Q: The target is a MobA-like NTP transferase domain-containing protein from Rhodanobacteraceae.

Target sequence: MIIGLILAGGLSSRMGEDKALMEVDGVTMLDRTARTLRGLGVDLVAVSGSRPGGIPDRWAGTGPVGGMASAAAVLPDAELVVVPVDMPRLGAEVLMPLLAQRSLPATRWEGHPLPMRLTLNAGTRDALATLMTLTGRERSVSALQARIGTTTLPLDGLDPLFLANCNTPDEWREANA

Starting binder: MTEGYRQILVDQVARLMLLVKRFEEKGEPQSSIQAFKNHRDAAWPTIDEKDQKRAIELFKKLS

Here is the predicted structure of the unmutated complex.
Amino acid sequence: MIIGLILAGGLSSRMGEDKALMEVDGVTMLDRTARTLRGLGVDLVAVSGSRPGGIPDRWAGTGPVGGMASAAAVLPDAELVVVPVDMPRLGAEVLMPLLAQRSLPATRWEGHPLPMRLTLNAGTRDALATLMTLTGRERSVSALQARIGTTTLPLDGLDPLFLANCNTPDEWREANA
Amino acid sequence: MTEGYRQILVDQVARLMLLVKRFEEKGEPQSSIQAFKNHRDAAWPTIDEKDQKRAIELFKKLS
């Protein structure tokens, strides 16, 4: 079973705005990201964040790992495709290779902790719970990946635009160019 | 709420119904199914009556 998990619980730290509602080509990033996951044929699209149908954060100000830990408390064992809302060019070219490599609990691209494939099971739930007892850099997606074991895919041949993220008004304008 | 997000919620509800049904048909333990039931029941009131009907129709189609 494959669950697409959208990390939609954070504000842009540089913009103070809800990244999930930022638009590219007239479509919100939340809508756009959900369409991408649906097109992969995942069994369920789950949304992390305080919005209708979303999985609310149990811990304020804890970043992506907090969102994953909150989701882990309500999702069953599954393969997760964990995706952010700030990558407007994210598509099957990036996500399908992550799902294909399942020898370790996580799969990511070189230099990019997200998007990732995460096997959700007793071991990875325990790793998330342990991280929630920590603070700062020790509670990062990279720290999770280091604890549980992670396959890192080389960037060779991948168009870097597919993994480009938007953080500033100029970057959002360029994404709409 | 955008129409696109309403469609995400309708799809979410329909697929939670399907996952509950499939797990029950497989004879999975009730505790294993309860997480999906809790998620379905939390998601159901987030959509209005028209969208609840859309979710049921989508669930029937996927079944």

A: All structures and outcomes discussed here are computed predictions, with no experimental measurements behind them.

Q: Binder D11, in helix 1, rests against target R38 and forms a salt bridge with it. What does D11E do?

A: The variant ranks worse, so the starting design stays. E11 keeps both interactions, but binder Q12 loses its hydrogen bond to the backbone of target V45. The longer side chain may nudge the helix, at a cost that a new contact between binder I8 and target L30 does not repay.

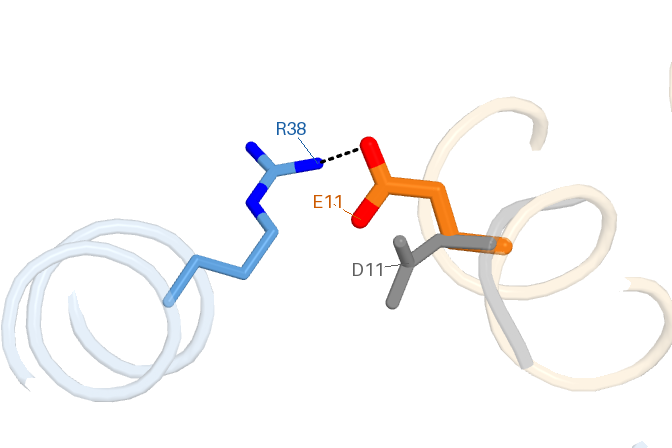
D11E beside target R38, with the old side chain in gray, the new one in orange and target residues in blue. Throughout, dashed lines are the polar contacts of just the one model drawn; a bond that most other predictions lack is treated as absent in the text.

Q: T2, in the binder's opening loop, hydrogen bonds to target D31. What about T2S?

A: Predicted affinity falls, and T2 stays. Serine makes the same hydrogen bond, so the contacts do not explain the drop.

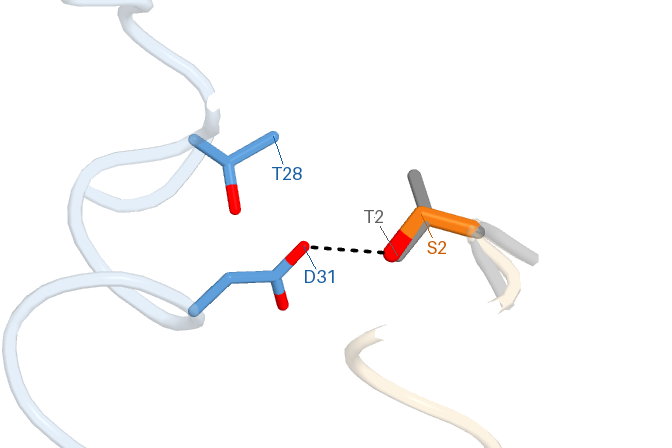
T2S with target T28 and D31.

Q: Binder I8, in helix 1, sits against target A34. How does I8N fare?

A: The modelled interface improves, making this the best design so far. N8 still touches A34 and adds a hydrogen bond to target R38. Binder D11 loses its salt bridge, but the positive charge of binder R15 is no longer close to R38. The new bond and reduced repulsion probably outweigh that loss.

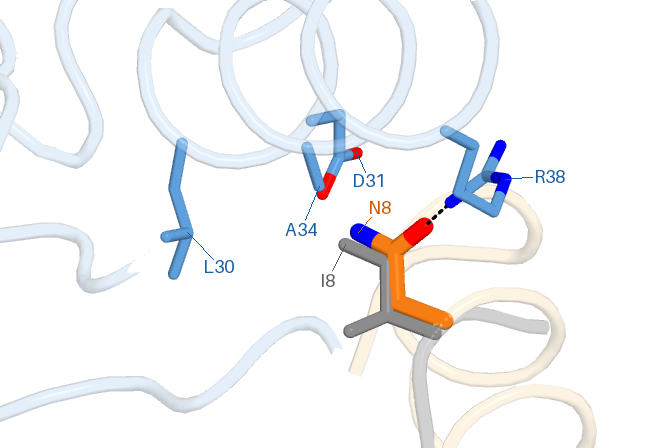
I8N among target L30, D31, A34 and R38.

Q: With N8 in place, binder D11 touches target R38 without a salt bridge. What does D11E do here?

A: It ranks worse again, and D11 is kept. Glutamate also just touches R38, so its extra reach does not restore the bridge. The contacts give no clear reason for the decline.

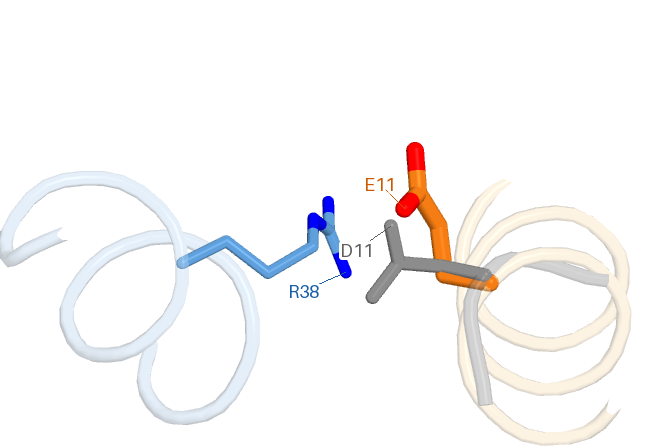
D11E in the N8 design, next to target R38.

Q: Further along helix 1, binder L19 lies against target L44. What happens with L19V?

A: Predicted affinity falls sharply, so L19 remains. Valine contacts target M1 instead of L44. It is shorter than leucine and less suited to a helix, either of which could weaken this hydrophobic patch.

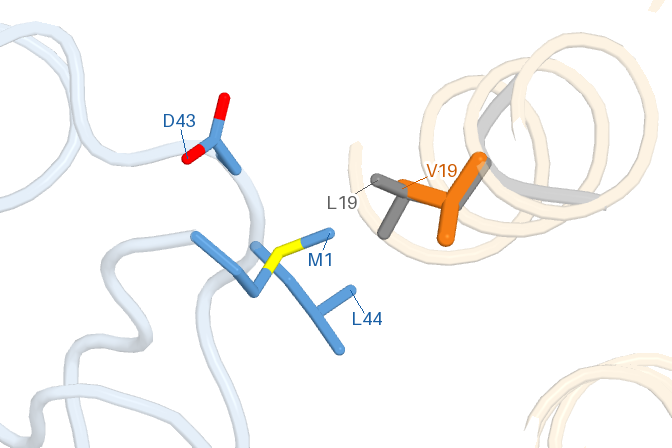
L19V near target M1, D43 and L44.

Q: Binder Y5, in helix 1, touches target L30, R51 and P52. It hydrogen bonds to the P52 backbone, and its own backbone bonds to target D31. What about Y5R?

A: That mutation is predicted to be very damaging and is dropped. The binder can no longer be placed reliably, so no new contacts can be described. Losing a ring that links several target residues is a plausible cause.

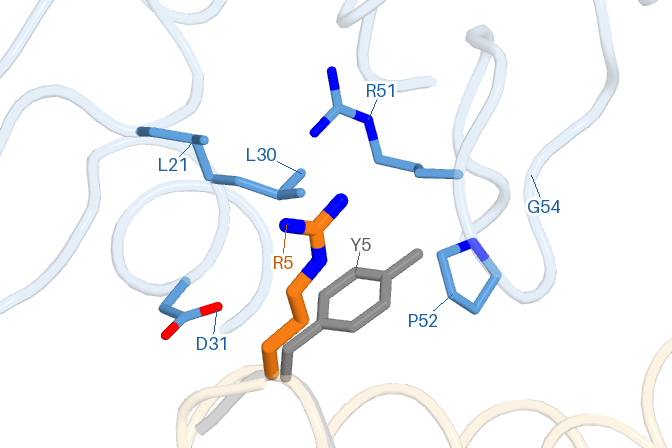
Y5R laid onto the earlier design's pose, with target L30, D31, R51 and P52.

Q: In helix 2, binder F36 nestles against target M1 and P76. How does F36H compare?

A: It ranks far worse, and F36 stays. Histidine touches the same two residues, but its smaller, more polar ring probably suits them less well. Elsewhere, binder N8 gains a hydrogen bond to target D31, while binder T2 loses its own and binder Y5 loses its bond to target P52.

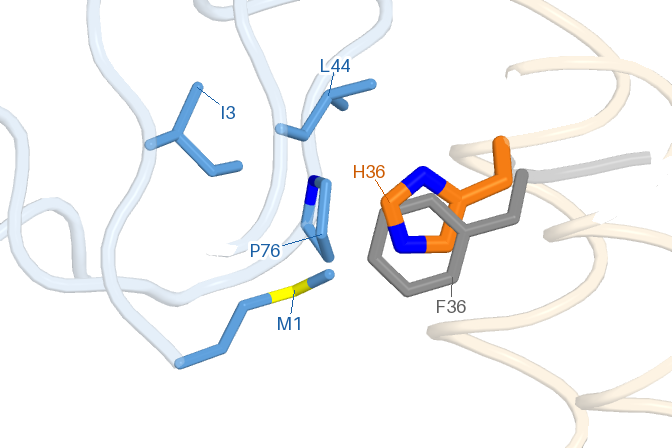
F36H with target M1, I3, L44 and P76.

Q: Neighboring binder A35 only grazes target V74 and P76. What does A35T bring?

A: The modelled interface deteriorates greatly, so alanine is retained. Threonine makes closer contact with target V74 and L75, which does not itself explain the result. Its branched, polar side chain may fit poorly in this part of the helix.

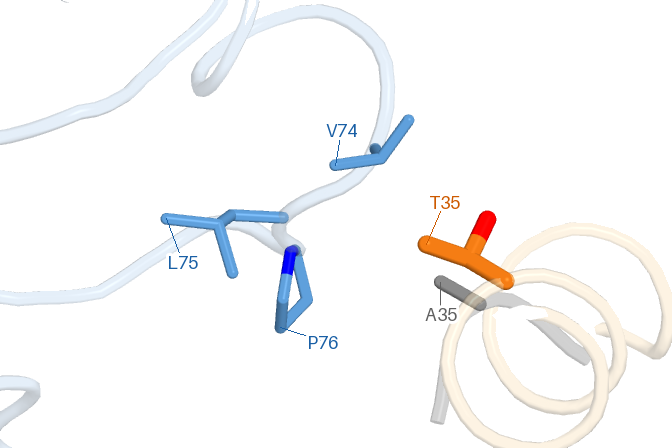
A35T beside target V74, L75 and P76.

Q: Back at binder Y5, with its contacts to target L30, D31, R51 and P52, what is the effect of Y5W?

A: It is expected to reduce affinity substantially and is not kept. Tryptophan preserves both hydrogen bonds and the L30 contact, but leans on target V47 instead of R51 and P52. The larger ring apparently cannot lie against that target loop as tyrosine does.

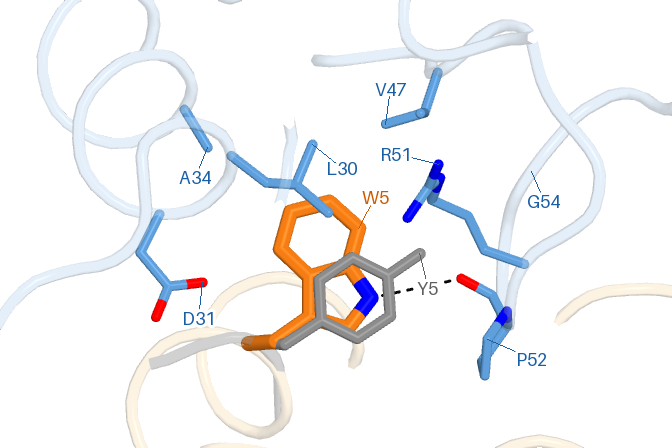
Y5W among target L30, D31, V47, R51 and P52.

Q: And Y5F, which removes the hydroxyl from the binder side chain that bonds to the target P52 backbone?

A: Predicted affinity drops steeply, so tyrosine stays. Phenylalanine still touches target L30 and P52 and keeps the backbone bond to D31, but loses the P52 hydrogen bond and the R51 contact. Since only the hydroxyl differs, that group looks important for anchoring the ring.

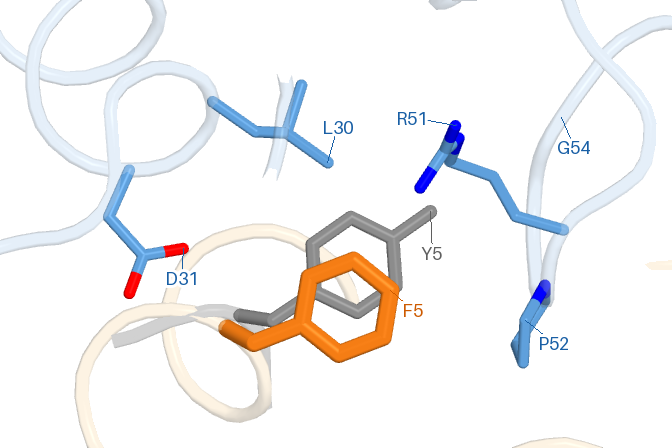
Y5F with target L30, D31, R51 and P52.

Q: What if Y5I puts a branched aliphatic side chain where the binder's ring meets target L30, R51 and P52?

A: This variant ranks far worse and is set aside. Isoleucine merely brushes target L21 and T28, with none of tyrosine's interactions. Binder T2 also loses target D31 and binder L19 loses target L44, suggesting that Y5 helps seat the whole helix.

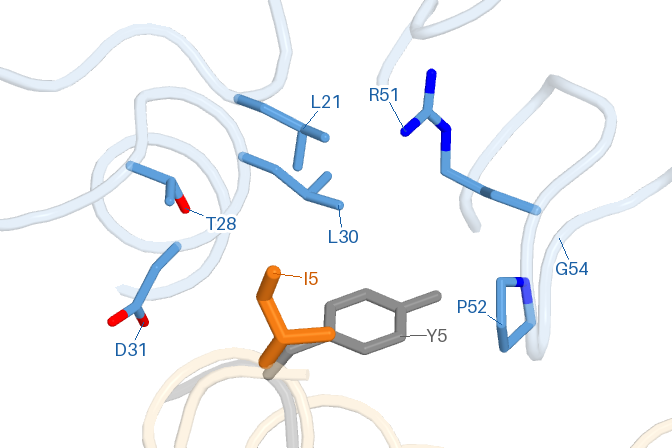
Y5I with target L21, T28, L30, R51 and P52.

Q: In the best design so far, binder R15 in helix 1 rests on target L44. What follows from R15E?

A: Predicted affinity rises, and E15 joins N8 in the best design so far. Glutamate keeps the L44 contact, forms a salt bridge with target R38 and hydrogen bonds to the backbone of target V45. Binder D11 regains its salt bridge to R38, and binder N8 adds a backbone hydrogen bond to it. Reversing the charge probably lets all three residues gather around this arginine.

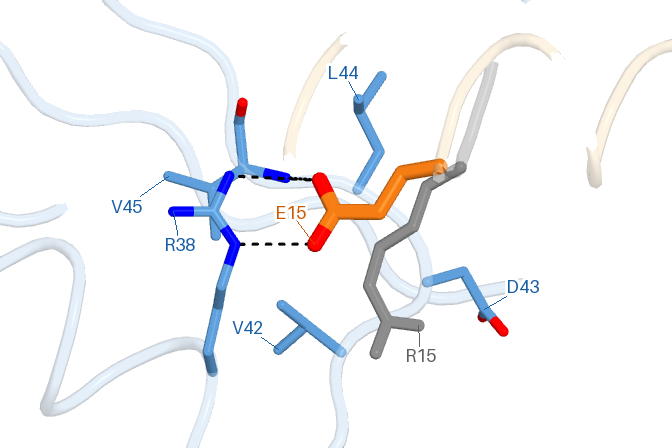
R15E with target R38, L44 and V45.

Q: Binder N8 now hydrogen bonds to target R38 through both side chain and backbone. What does N8E do?

A: It is predicted to be highly damaging, so N8 is retained. No trustworthy binding arrangement emerges, leaving the cause uncertain. Another acid beside binder D11 and E15, and near target D31, may concentrate too much negative charge.

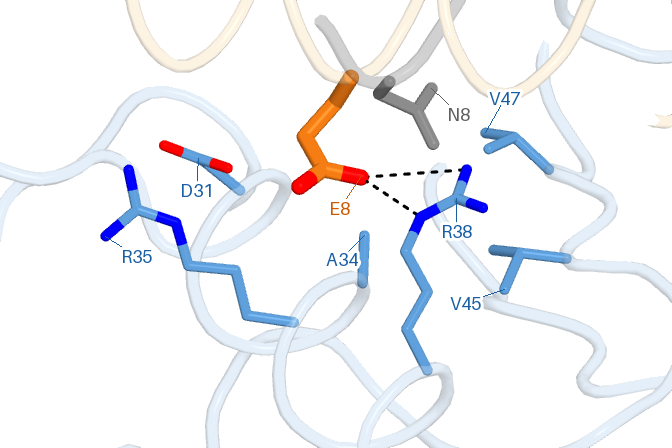
N8E with target D31, A34, R35 and R38.

Q: How about N8T, which swaps the binder amide that bonds to target R38 for a shorter side chain with a hydroxyl?

A: The modelled interface deteriorates markedly, and asparagine stays. The binder shifts, with T8 hydrogen bonding to target T28 and touching L30. Binder T2 and Y5 lose their bonds to target D31, while binder D11 comes close to that like charge. Threonine seems unable to hold R38 as asparagine does.

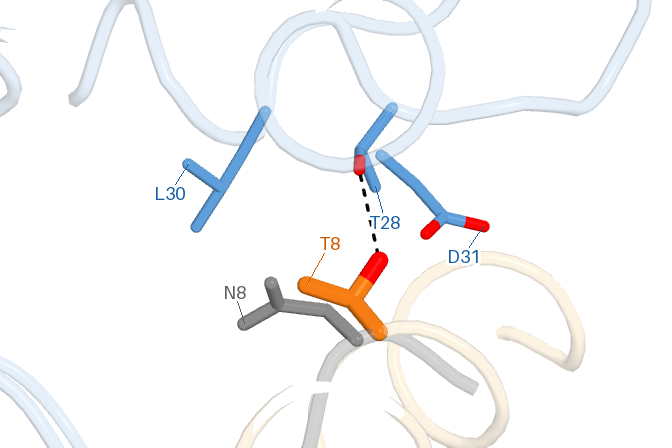
N8T with target T28, L30 and D31, the old binder laid onto the new pose.

Q: Binder A43, in helix 2, makes only glancing contact with target G53. What is predicted for A43S?

A: It ranks far worse, so A43 stays. Serine's contact with G53 is just as faint, and binder Q12 gains a hydrogen bond to the G53 backbone. These contacts do not account for so large a loss.

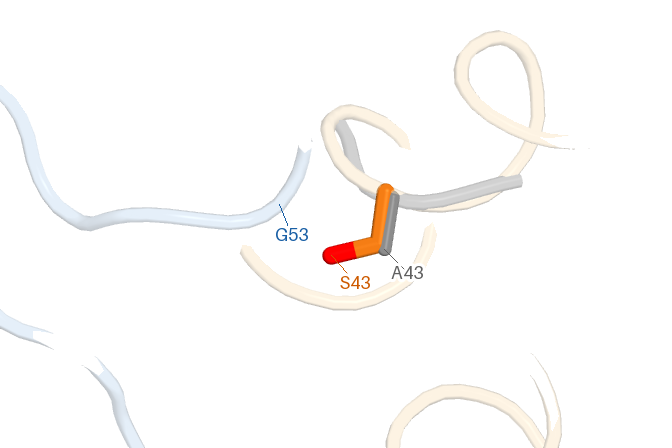
A43S beside target G53.

Q: Binder E15 pairs with target R38, touches L44 and bonds to the V45 backbone. What does E15I do?

A: The mutation is expected to reduce affinity greatly, and E15 is kept. Isoleucine retains only the L44 contact, and the binder adopts a different pose. Arginine, glutamate and isoleucine all touch L44, so glutamate's advantage likely lies in its polar interactions.

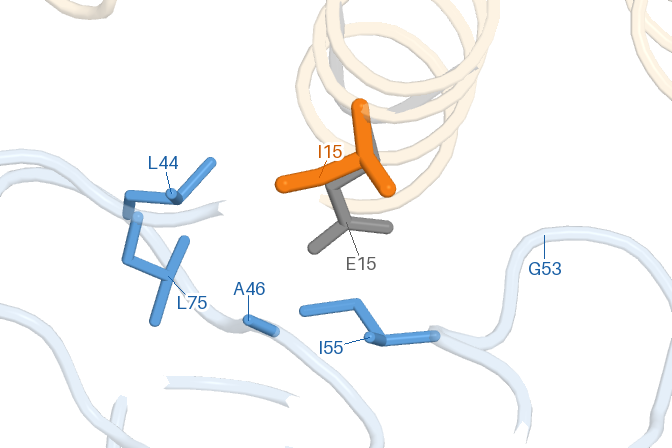
E15I with target L44, A46, G53, I55 and L75, the old binder laid onto the new pose.

Q: Which design comes out best overall?

A: The one carrying I8N and R15E, which ranks far better than the start and has a confidently predicted interface.

Final binder: MTEGYRQNLVDQVAELMLLVKRFEEKGEPQSSIQAFKNHRDAAWPTIDEKDQKRAIELFKKLS

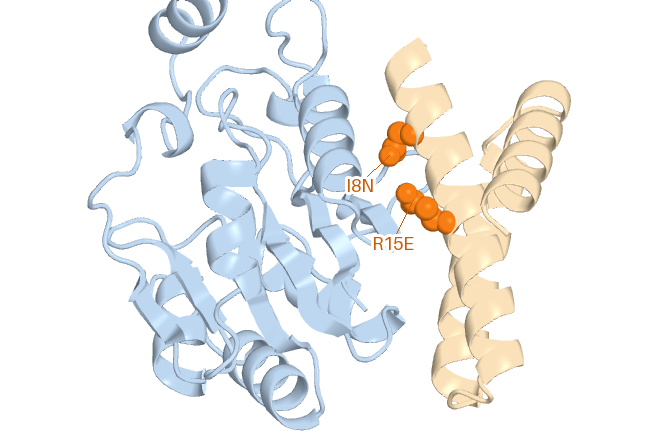
The final complex, with the target in pale blue, the binder in pale orange and the changed side chains, N8 and E15, as orange spheres.

Q: What does this target want from a binder?

A: The predictions favor a polar cluster around target R38, made of asparagine at binder position 8, aspartate at 11 and glutamate at 15. They favor tyrosine at binder position 5, whose ring and hydroxyl engage the target's R51 and P52 loop, and threonine at 2, facing target D31. Binder L19 and F36 supply hydrophobic cover for the patch formed by target M1, L44 and P76, while binder positions 35 and 43 do better as alanine than with the hydroxyl-bearing replacements tried.

On the binder, the predictions argue against arginine or isoleucine at 15, glutamate at 8 or 11, threonine at 8, and smaller or more polar residues on the hydrophobic patch. Even close aromatic relatives are poor substitutes for Y5.